# Editing a minibinder against a YwqH-like protein

Our target is a YwqH-like family protein from Eubacterium, possibly a single domain of it.

Target sequence: MSLESLQNSLYSKQSEISAERANLSNYQAKIAEIDAIYQTLKGQKKSMKELKKDVKSFGEQSYPYWQGNVFKTKYQEKLDSQIIEGGYEAVIGEIDTNLDALNTAKTEYENKVLASQGLIGVLAAGINSLINAIENFVN

Starting binder: MEKLSLSDKVRKKARKFMEKMEEFLKDLGDDKNPDPEGKEKLKKFKKDFRDVYPSLELISSLIKS

Predicted starting complex, target first:
């Protein structure tokens, strides 16, 4: 095996590990982006749930000034079906779907990080072996 | 997963919710109530309900992020 062949192999592996480190950095940036979006949506879900509770509680209070049950017969069913169920709960449900999709996407990128780290380890070991072989050749 | 795909469905639901909320507040405000105390409680209900409006704005902002 020639010194030139060893040096070419070393250069090739150094190029490969550099490219894979760039991939790893990209995967980690994607995970950070997913985490930021996830935390923002989770906070909005919590705010929506608390506001839903406040609106529901206000709608359930007795309003004697609507005697003849105007609020109950005309507005409370509309509040419950259109505002609570069709509004708050519908938005919360869609946020939950998005949180689940973000968790799945994060797991896919975490697996890419693990695979990239494994490949970097193999390439680093190969580089160390080539460096040793080059030094032994020139001795 | 692209950001636009994730936010579109939340945006659509929030927009429909805002439309339903505006219609509900209008119907409530147009209702006939001859009792002066009932009218004052209706005004308070409208005000309290409007206080949740910033949450709807916050959801719309999140959808764009």
């Amino acid at each position: 095996m020639s010194l030139e062949s060893l040096q070419n192999s070393l250069y090739s592996k150094q190029s490969e590990i550099s490219a894979e480190r760039a991939n790893l950095s990209n995967y980690q940036a994607k995970i950070a982006e997913i985490d930021a979006i996830y935390q923002t949506l989770k906070g909005q879900k919590k705010s929506m749930k608390e506001l839903k509770k406040d609106v529901k509680s206000f709608g359930e209070q007795s309003y004697p000034y609507w005697q003849g049950n105007v609020f109950k017969t005309k507005y409370q069913e509309k509040l419950d079906s259109q505002i609570i169920e069709g509004g708050y709960e519908a938005v919360i449900g869609e946020i939950d779907t998005n949180l689940d999709a973000l968790n799945t996407a994060k797991t896919e990128y975490e697996n890419k990080v693990l695979a990239s780290q494994g490949l970097i380890g193999v390439l680093a070991a190969g580089i160390n072996s080539l460096i040793n072989a080059i030094e032994n050749f020139v001795n | 997963m692209e950001k636009l795909s994730l936010s579109d469905k939340v945006r659509k639901k929030a927009r429909k919710f805002m439309e339903k909320m505006e219609e509900f507040l209008k119907d409530l405000g147009d209702d006939k109530n001859p009792d002066p105390e009932g009218k004052e409680k209706l005004k308070k209900f409208k005000k309290d309900f409007r206080d949740v409006y910033p949450s709807l704005e916050l959801i719309s902002s999140l959808i764009k992020s």

Every structure here is computed, and every verdict on binding is a prediction from a modelled interface, never a measurement.

## Trial 1: Met1Tyr + Leu6Ile

We compare each trial with the best design so far, the reference, beginning with the starting binder. The change is Met1Tyr + Leu6Ile, and the predicted hold is neither tighter nor looser. Binder position 1 stays clear of the target. Nearby, Leu6 rests against the target's Asn98 and Leu102, whereas isoleucine only grazes Leu41 and Asn98. We keep the reference.

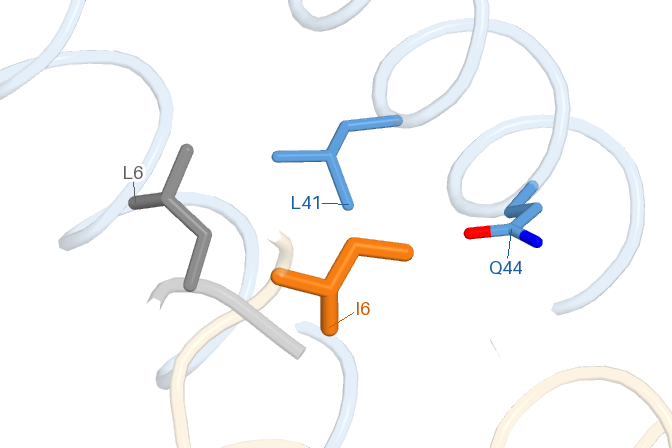
Leu6Ile near the target's Leu41 and Gln44, with the old side chain gray, the new one orange and target residues blue. These views use one predicted model apiece and draw its polar contacts as dashes; the text counts only contacts that most of the models share.

## Trial 2: Asp35Ile + Lys44Val

Asp35Ile + Lys44Val shifts predicted binding unfavorably. In the reference, the binder's loop residue Asp35 brushes the target's Tyr65, and its Lys44 has no lasting contact. Both charges give way to greasy side chains, but the variant cannot be placed reliably, so contacts offer no explanation. We drop both edits.

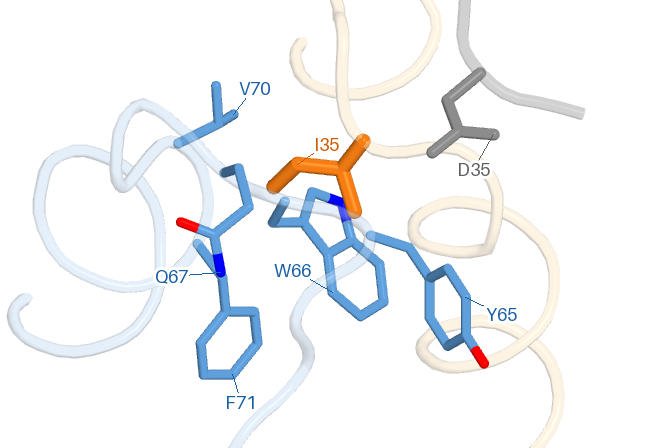
Asp35Ile overlaid on the earlier pose, near the target's Tyr65, Trp66 and Phe71.

## Trial 3: Leu4Val

With Leu4Val present, the binder's grip is expected to stay about the same. Neither side chain at this loop position steadily reaches the target, and contacts elsewhere merely reshuffle. The reference stands.

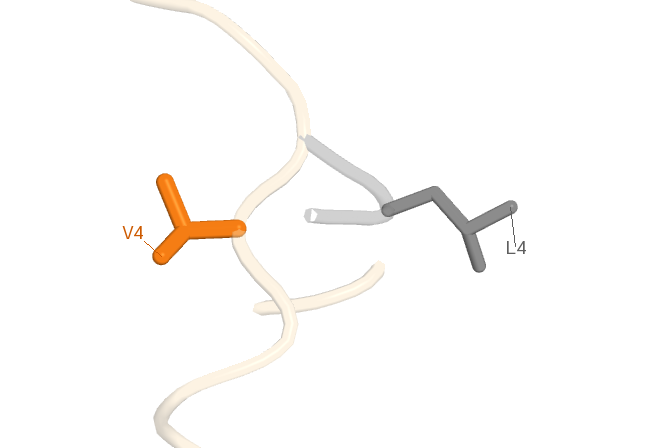
Leu4Val, with no target residue close enough to draw.

## Trial 4: Met21Arg + Asp27Asn + Leu58Met

Next comes Met21Arg + Asp27Asn + Leu58Met, and the predicted hold is looser. In the reference, the binder's Met21 lies against the target's Ile83, Asp27 forms a salt bridge with the target's Lys78, and Leu58 skims the target's Gln44. Putting charge beside an isoleucine or neutralizing a salt bridge could each hurt, though the variant's pose is too uncertain to tell. None is kept.

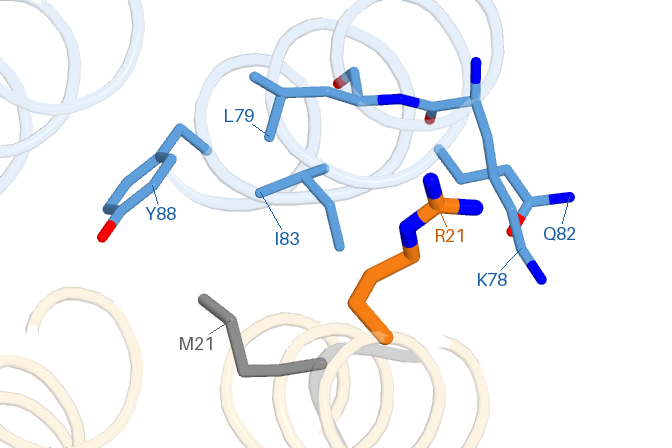
Met21Arg overlaid on the earlier pose, near the target's Leu79, Ile83 and Tyr88.

## Trial 5: Leu28Asn + Leu42Ile

Placed in the reference, Leu28Asn + Leu42Ile weakens predicted binding. The binder's Leu28 and Leu42 had met the target's Tyr75 and Trp66, respectively. Polar asparagine may be a poor partner for an aromatic face, but we have no dependable pose and cannot separate the edits. Both are discarded.

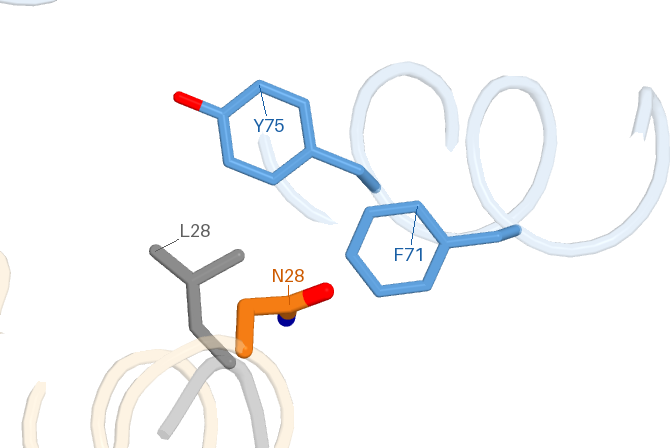
Leu28Asn beside the target's Phe71 and Tyr75.

## Trial 6: Asp35Ser

Given Asp35Ser, the modelled hold stays where it is. Serine, like aspartate, only brushes the target's Tyr65, so in this pose there seems little to lose. The reference is unchanged.

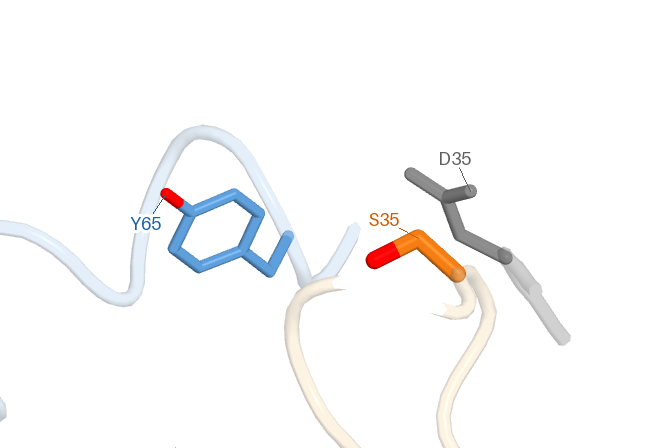
Asp35Ser beside the target's Tyr65.

## Trial 7: Val52Leu + Ser55Glu

Now the change is Val52Leu + Ser55Glu, and the predicted hold is tighter. Both old residues, on the binder's second helix, touched just the target's Leu51. The longer Leu52 spans Ser47, Met48 and Leu51, while Glu55 makes a hydrogen bond, involving backbone, with the target's Gln44. Broader coverage of this target helix plausibly outweighs contacts lost with its Leu102 and Trp66. The pair shares the credit and enters the reference.

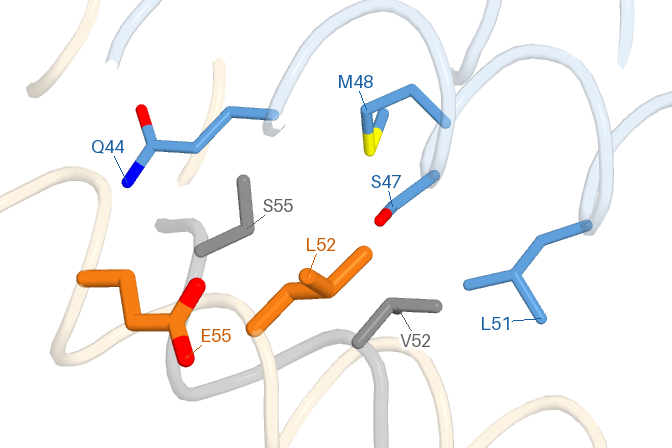
Val52Leu + Ser55Glu against the target's Gln44, Ser47, Met48 and Leu51.

## Trial 8: Ser5Val + Phe17Leu + Phe45Ile

Ser5Val + Phe17Leu + Phe45Ile moves predicted binding in a favorable direction. Binder position 5 remains out of contact. Leu17, on the first helix, keeps the target's Ile83, Gly87 and Tyr88 but releases Val91. Ile45, on the second, retains the target's Asp54, Val55 and Phe58.

Elsewhere, the binder's Met21 reaches the target's Tyr88, and its Lys41 hydrogen-bonds to the target's Gln61. Perhaps smaller side chains let the helices settle more closely, though no edit is tested alone. All three are carried forward.

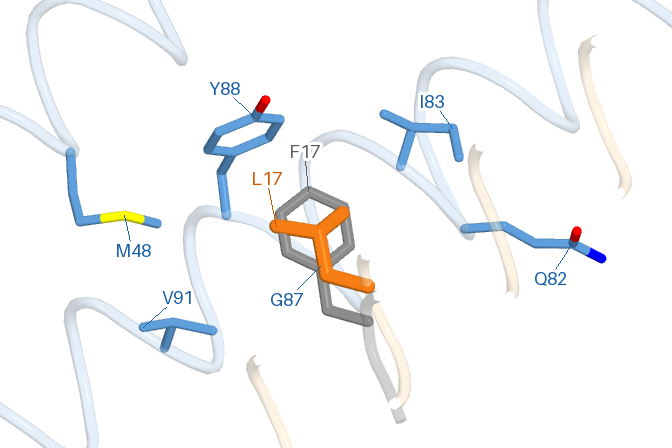
Phe17Leu among the target's Ile83, Gly87, Tyr88 and Val91.

## Trial 9: Leu42Phe

Provided Leu42Phe is present, the hold is predicted to tighten. By now binder position 42 faces the target's Phe58, and it keeps that partner, while the binder's Ile45 lets go of the target's Asp54. This lone edit earns the credit, probably because a ring offers Phe58 a broader surface than leucine does. It joins the reference.

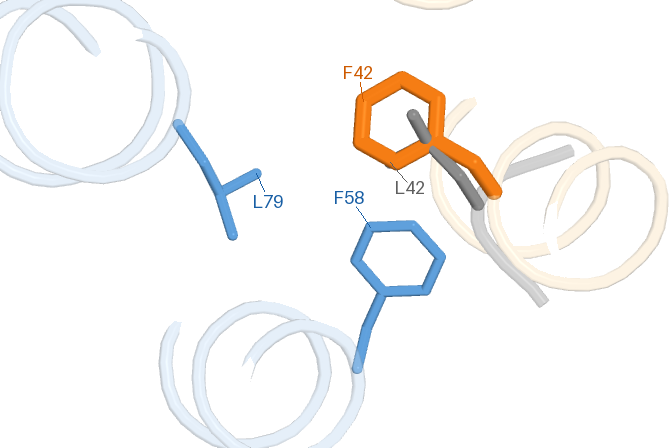
Leu42Phe beside the target's Phe58 and Leu79.

## Trial 10: Glu2Lys + Lys41Ala + Ile63Val

The change is Glu2Lys + Lys41Ala + Ile63Val, with essentially no effect on the predicted hold. Binder positions 2 and 63 remain free of the target. Ala41 gives up lysine's hydrogen bond to the target's Gln61, yet still meets Phe58 and picks up Tyr63. That bond therefore looks dispensable. We retain the reference.

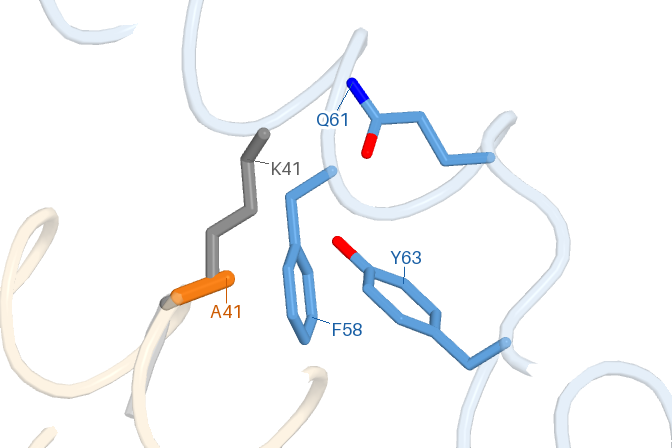
Lys41Ala near the target's Phe58, Gln61 and Tyr63.

## Trial 11: Asp35Ser + Leu56Ile

Adding Asp35Ser + Leu56Ile shifts predicted binding for the worse. The binder's Asp35 now nestles against the target's Tyr63, Tyr65 and Trp66 and hydrogen-bonds to Tyr65's backbone. Serine makes backbone bonds with the target's Pro64 and Tyr65 but loses the packing. Meanwhile, Ile56 only skims the target's Gln44 and Met48, which leucine covered.

Serine was harmless in trial 6, when this binder loop was hardly engaged; here either edit could be responsible. Neither is kept.

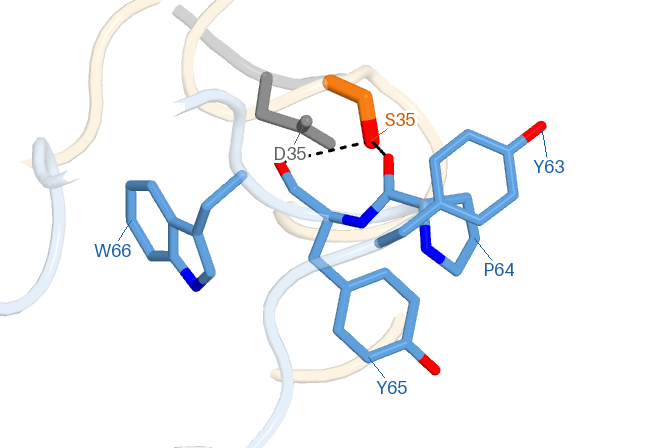
Asp35Ser beside the target's Tyr63, Pro64, Tyr65 and Trp66.

## Trial 12: Asp27Glu + Asp48Lys

With Asp27Glu + Asp48Lys, the grip is expected to remain about level. The binder's Glu27 preserves the salt bridge to the target's Lys78. Its Lys48 replaces a like-charge encounter with the target's Asp54 by a salt bridge. That sounds attractive, but neighboring binder residues lose contacts with the target's Met48, Leu51 and Phe58, possibly cancelling any benefit. The reference stays.

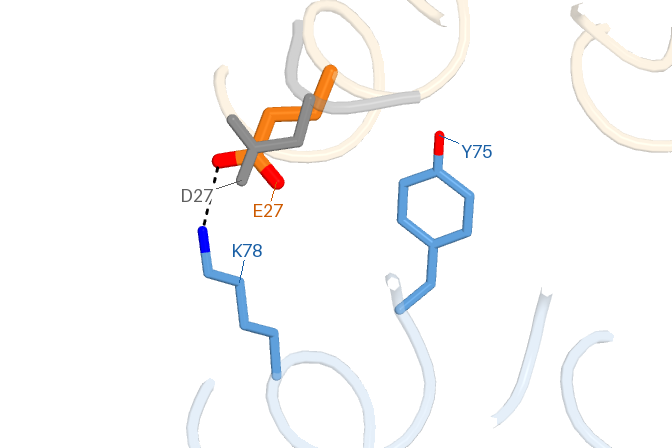
Asp27Glu near the target's Tyr75 and Lys78.

## Trial 13: Asp35Ser + Lys41Glu

Here the change is Asp35Ser + Lys41Glu, and the predicted hold is looser. Of the target's loop, Ser35 retains only Tyr65, without the hydrogen bond. Glu41 keeps the target's Phe58 but loses Gln61. Since alanine at 41 also lost Gln61 without evident cost, suspicion falls on the serine or the new negative charge. We set both aside.

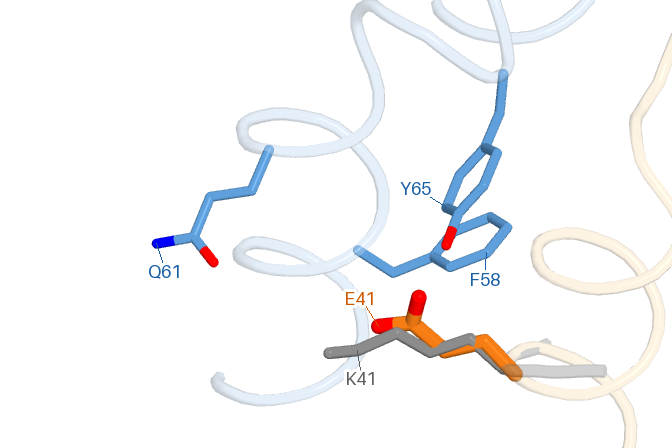
Lys41Glu near the target's Phe58, Gln61 and Tyr65.

## Trial 14: Ile63Thr

Ile63Thr leaves predicted binding where it was. Neither residue in the binder's tail holds on to the target, and a new salt bridge between the binder's Lys13 and the target's Glu94 brings no clear gain. We stay with the reference.

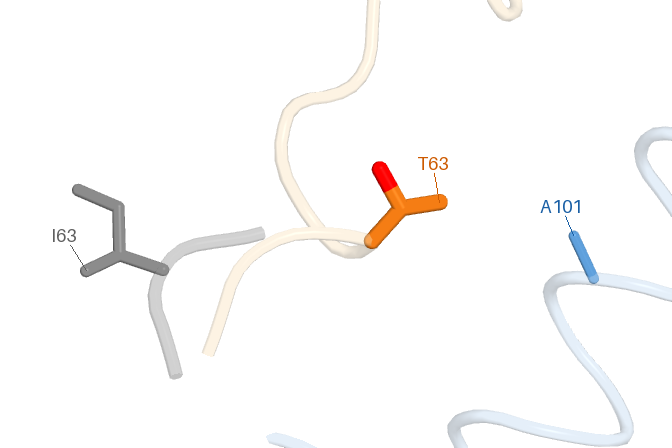
Ile63Thr near the target's Ala101.

## Trial 15: Lys9Gln + Asp48Met + Leu56Thr

Once Lys9Gln + Asp48Met + Leu56Thr is in place, the hold is predicted to loosen sharply. The binder's Gln9 still meets the target's Glu94, and its new Met48 finds the target's Phe58. Thr56, however, loses the target's Gln44 and Met48, and the binder's Phe49 leaves the target's Tyr88. Short, polar threonine is a likely culprit, though not an isolated one. Nothing is carried forward.

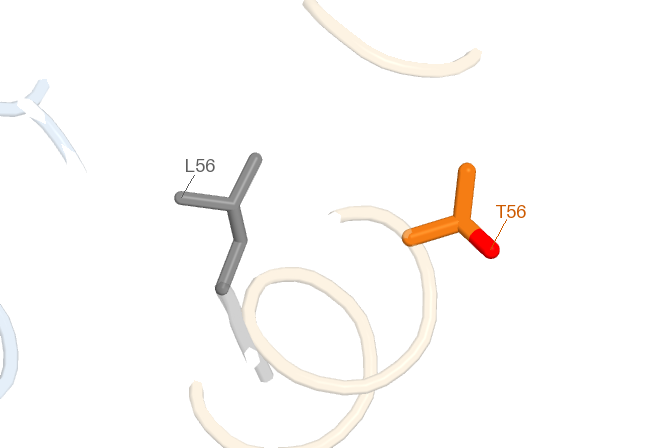
Leu56Thr, with no target residue close enough to draw.

## Trial 16: Leu4Ala + Leu17Phe + Pro36Asp

The change is Leu4Ala + Leu17Phe + Pro36Asp, and the predicted hold is far looser. The binder's Leu4 and Pro36 have come to rest on the target's Leu102 and Tyr65, respectively, and both replacements lose touch. Phe17 adds the target's Met48 and Val91, yet the binder's Phe24 and Phe49 part from the target's Phe58 and Leu51. The ring may wedge the surfaces apart, or the other edits may be to blame. We reject the set.

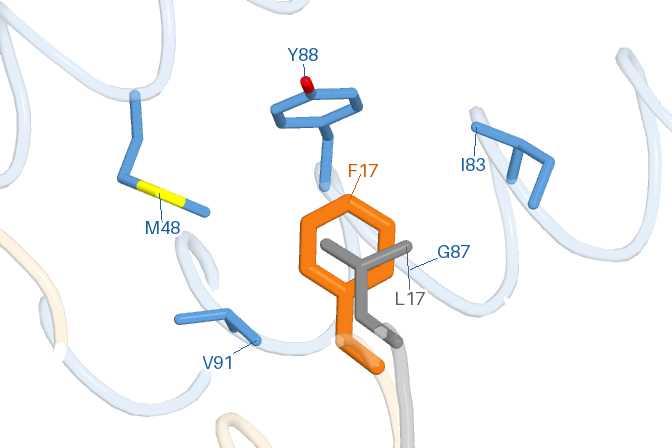
Leu17Phe among the target's Met48, Ile83, Gly87, Tyr88 and Val91.

## Trial 17: Leu17Arg + Lys20Arg

Leu17Arg + Lys20Arg shifts predicted binding very unfavorably. The binder's Leu17 had occupied the largely nonpolar patch of the target's Ile83, Gly87 and Tyr88, while Lys20 only grazed the target's Gln82 and Ile83. Burying arginine's charge in that patch would probably be costly, but no trustworthy pose emerges to confirm it. The reference remains.

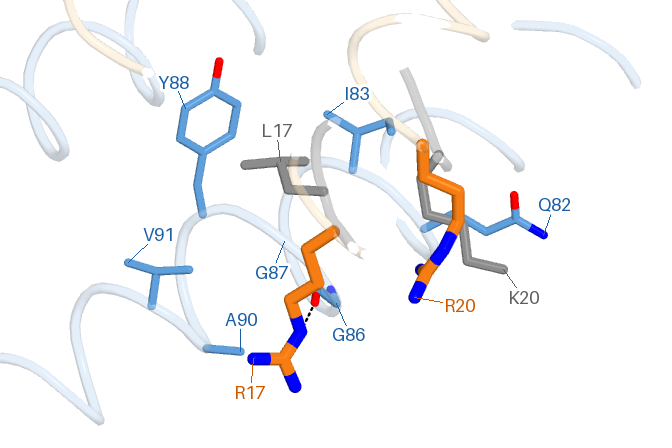
Leu17Arg + Lys20Arg near the target's Gln82, Ile83, Gly87 and Tyr88.

## Trial 18: Met1Tyr + Lys9Ala + Leu56His

With Met1Tyr + Lys9Ala + Leu56His, the hold is expected to slacken. The binder's Tyr1 touches nothing on the target, and Ala9 still meets the target's Glu94. His56 loses the target's Gln44 and Met48, while the binder's distant Asp31 loses its bonds to the target's Lys74 and Tyr75. Once again, replacing Leu56 accompanies a setback, suggesting that leucine's shape and greasiness both matter. These edits are dropped.

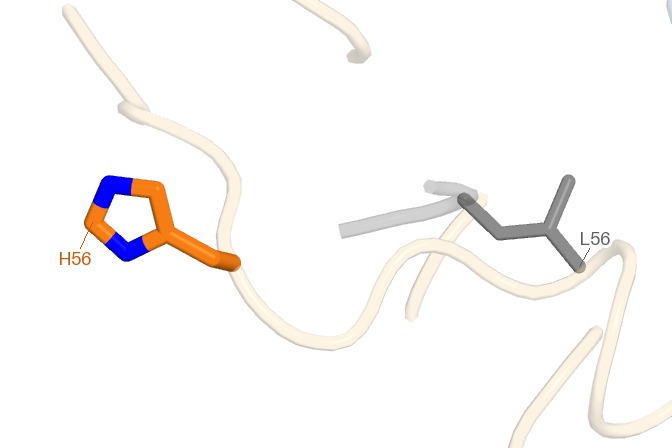
Leu56His, with no target residue close enough to draw.

## Trial 19: Leu28Met + Phe42Leu

The change is Leu28Met + Phe42Leu, and the predicted hold is looser. The binder's Met28 adds the target's Phe58 and Phe71 to Trp66 and Tyr75. Leu42 still meets the target's Phe58, but the binder's Phe24 no longer does. Undoing trial 9 is the likeliest cause, and methionine's wider reach fails to make up for it. We keep the reference.

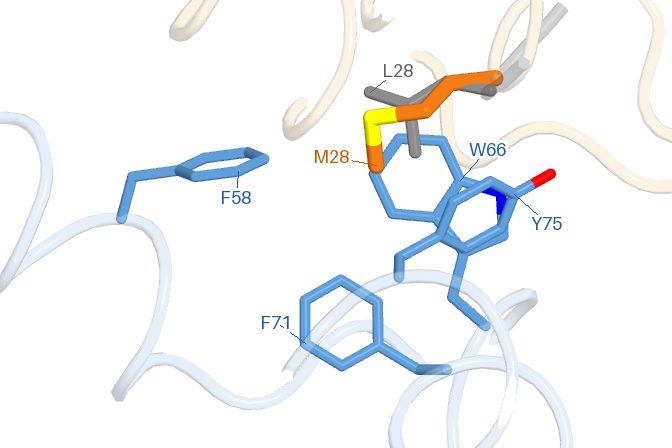
Leu28Met among the target's Phe58, Trp66, Phe71 and Tyr75.

## The final design

The overall best comes from trial 9 and carries Ser5Val + Phe17Leu + Leu42Phe + Phe45Ile + Val52Leu + Ser55Glu. Its predicted binding is far better than the starting binder's, and its interface is modelled with confidence.

Final binder: MEKLVLSDKVRKKARKLMEKMEEFLKDLGDDKNPDPEGKEKFKKIKKDFRDLYPELELISSLIKS

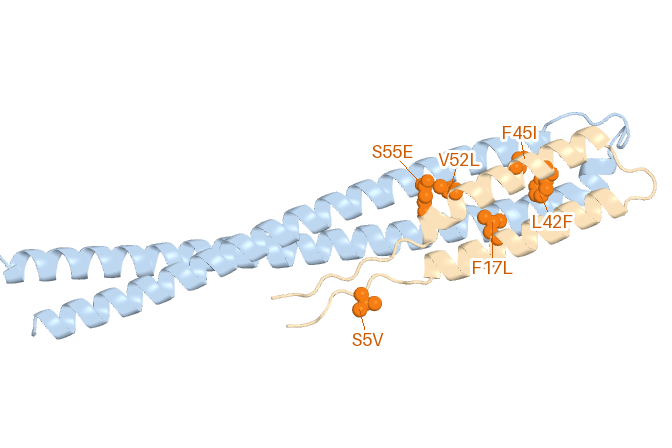
The final complex, with the target pale blue, the binder pale orange and side chains that differ from the start as orange spheres.

## What this target wants

The predictions favor a well-fitted hydrophobic face across both binder helices. On the first, they favor Leu17 and Met21 against the target's Ile83 and Tyr88, with Phe24 and Leu28 among its aromatic residues around Tyr75. On the second, they favor Phe42 and Ile45 against the target's Phe58, and Phe49, Leu52 and Leu56 around the target's Met48. Only the preference for Phe42 rests on an edit made alone.

At the edges, the favored design sets an acidic residue at 27 against the target's Lys78, Asp31 against its Lys74, and Glu55 by its Gln44. The binder's Asp35 and Pro36 fit the target's Tyr65 loop, and its Leu4 and Leu6 cover the target's Leu102. Binder positions 2 and 63 appear tolerant.

The predictions argue against charged or polar side chains at binder positions 17, 21, 28 and 56, and against trimming residues that have settled onto the target's loop, though that evidence comes from combined edits. Extra reach or another salt bridge does not reliably help: what the predictions favor is a side chain that fits while leaving its neighbors in contact.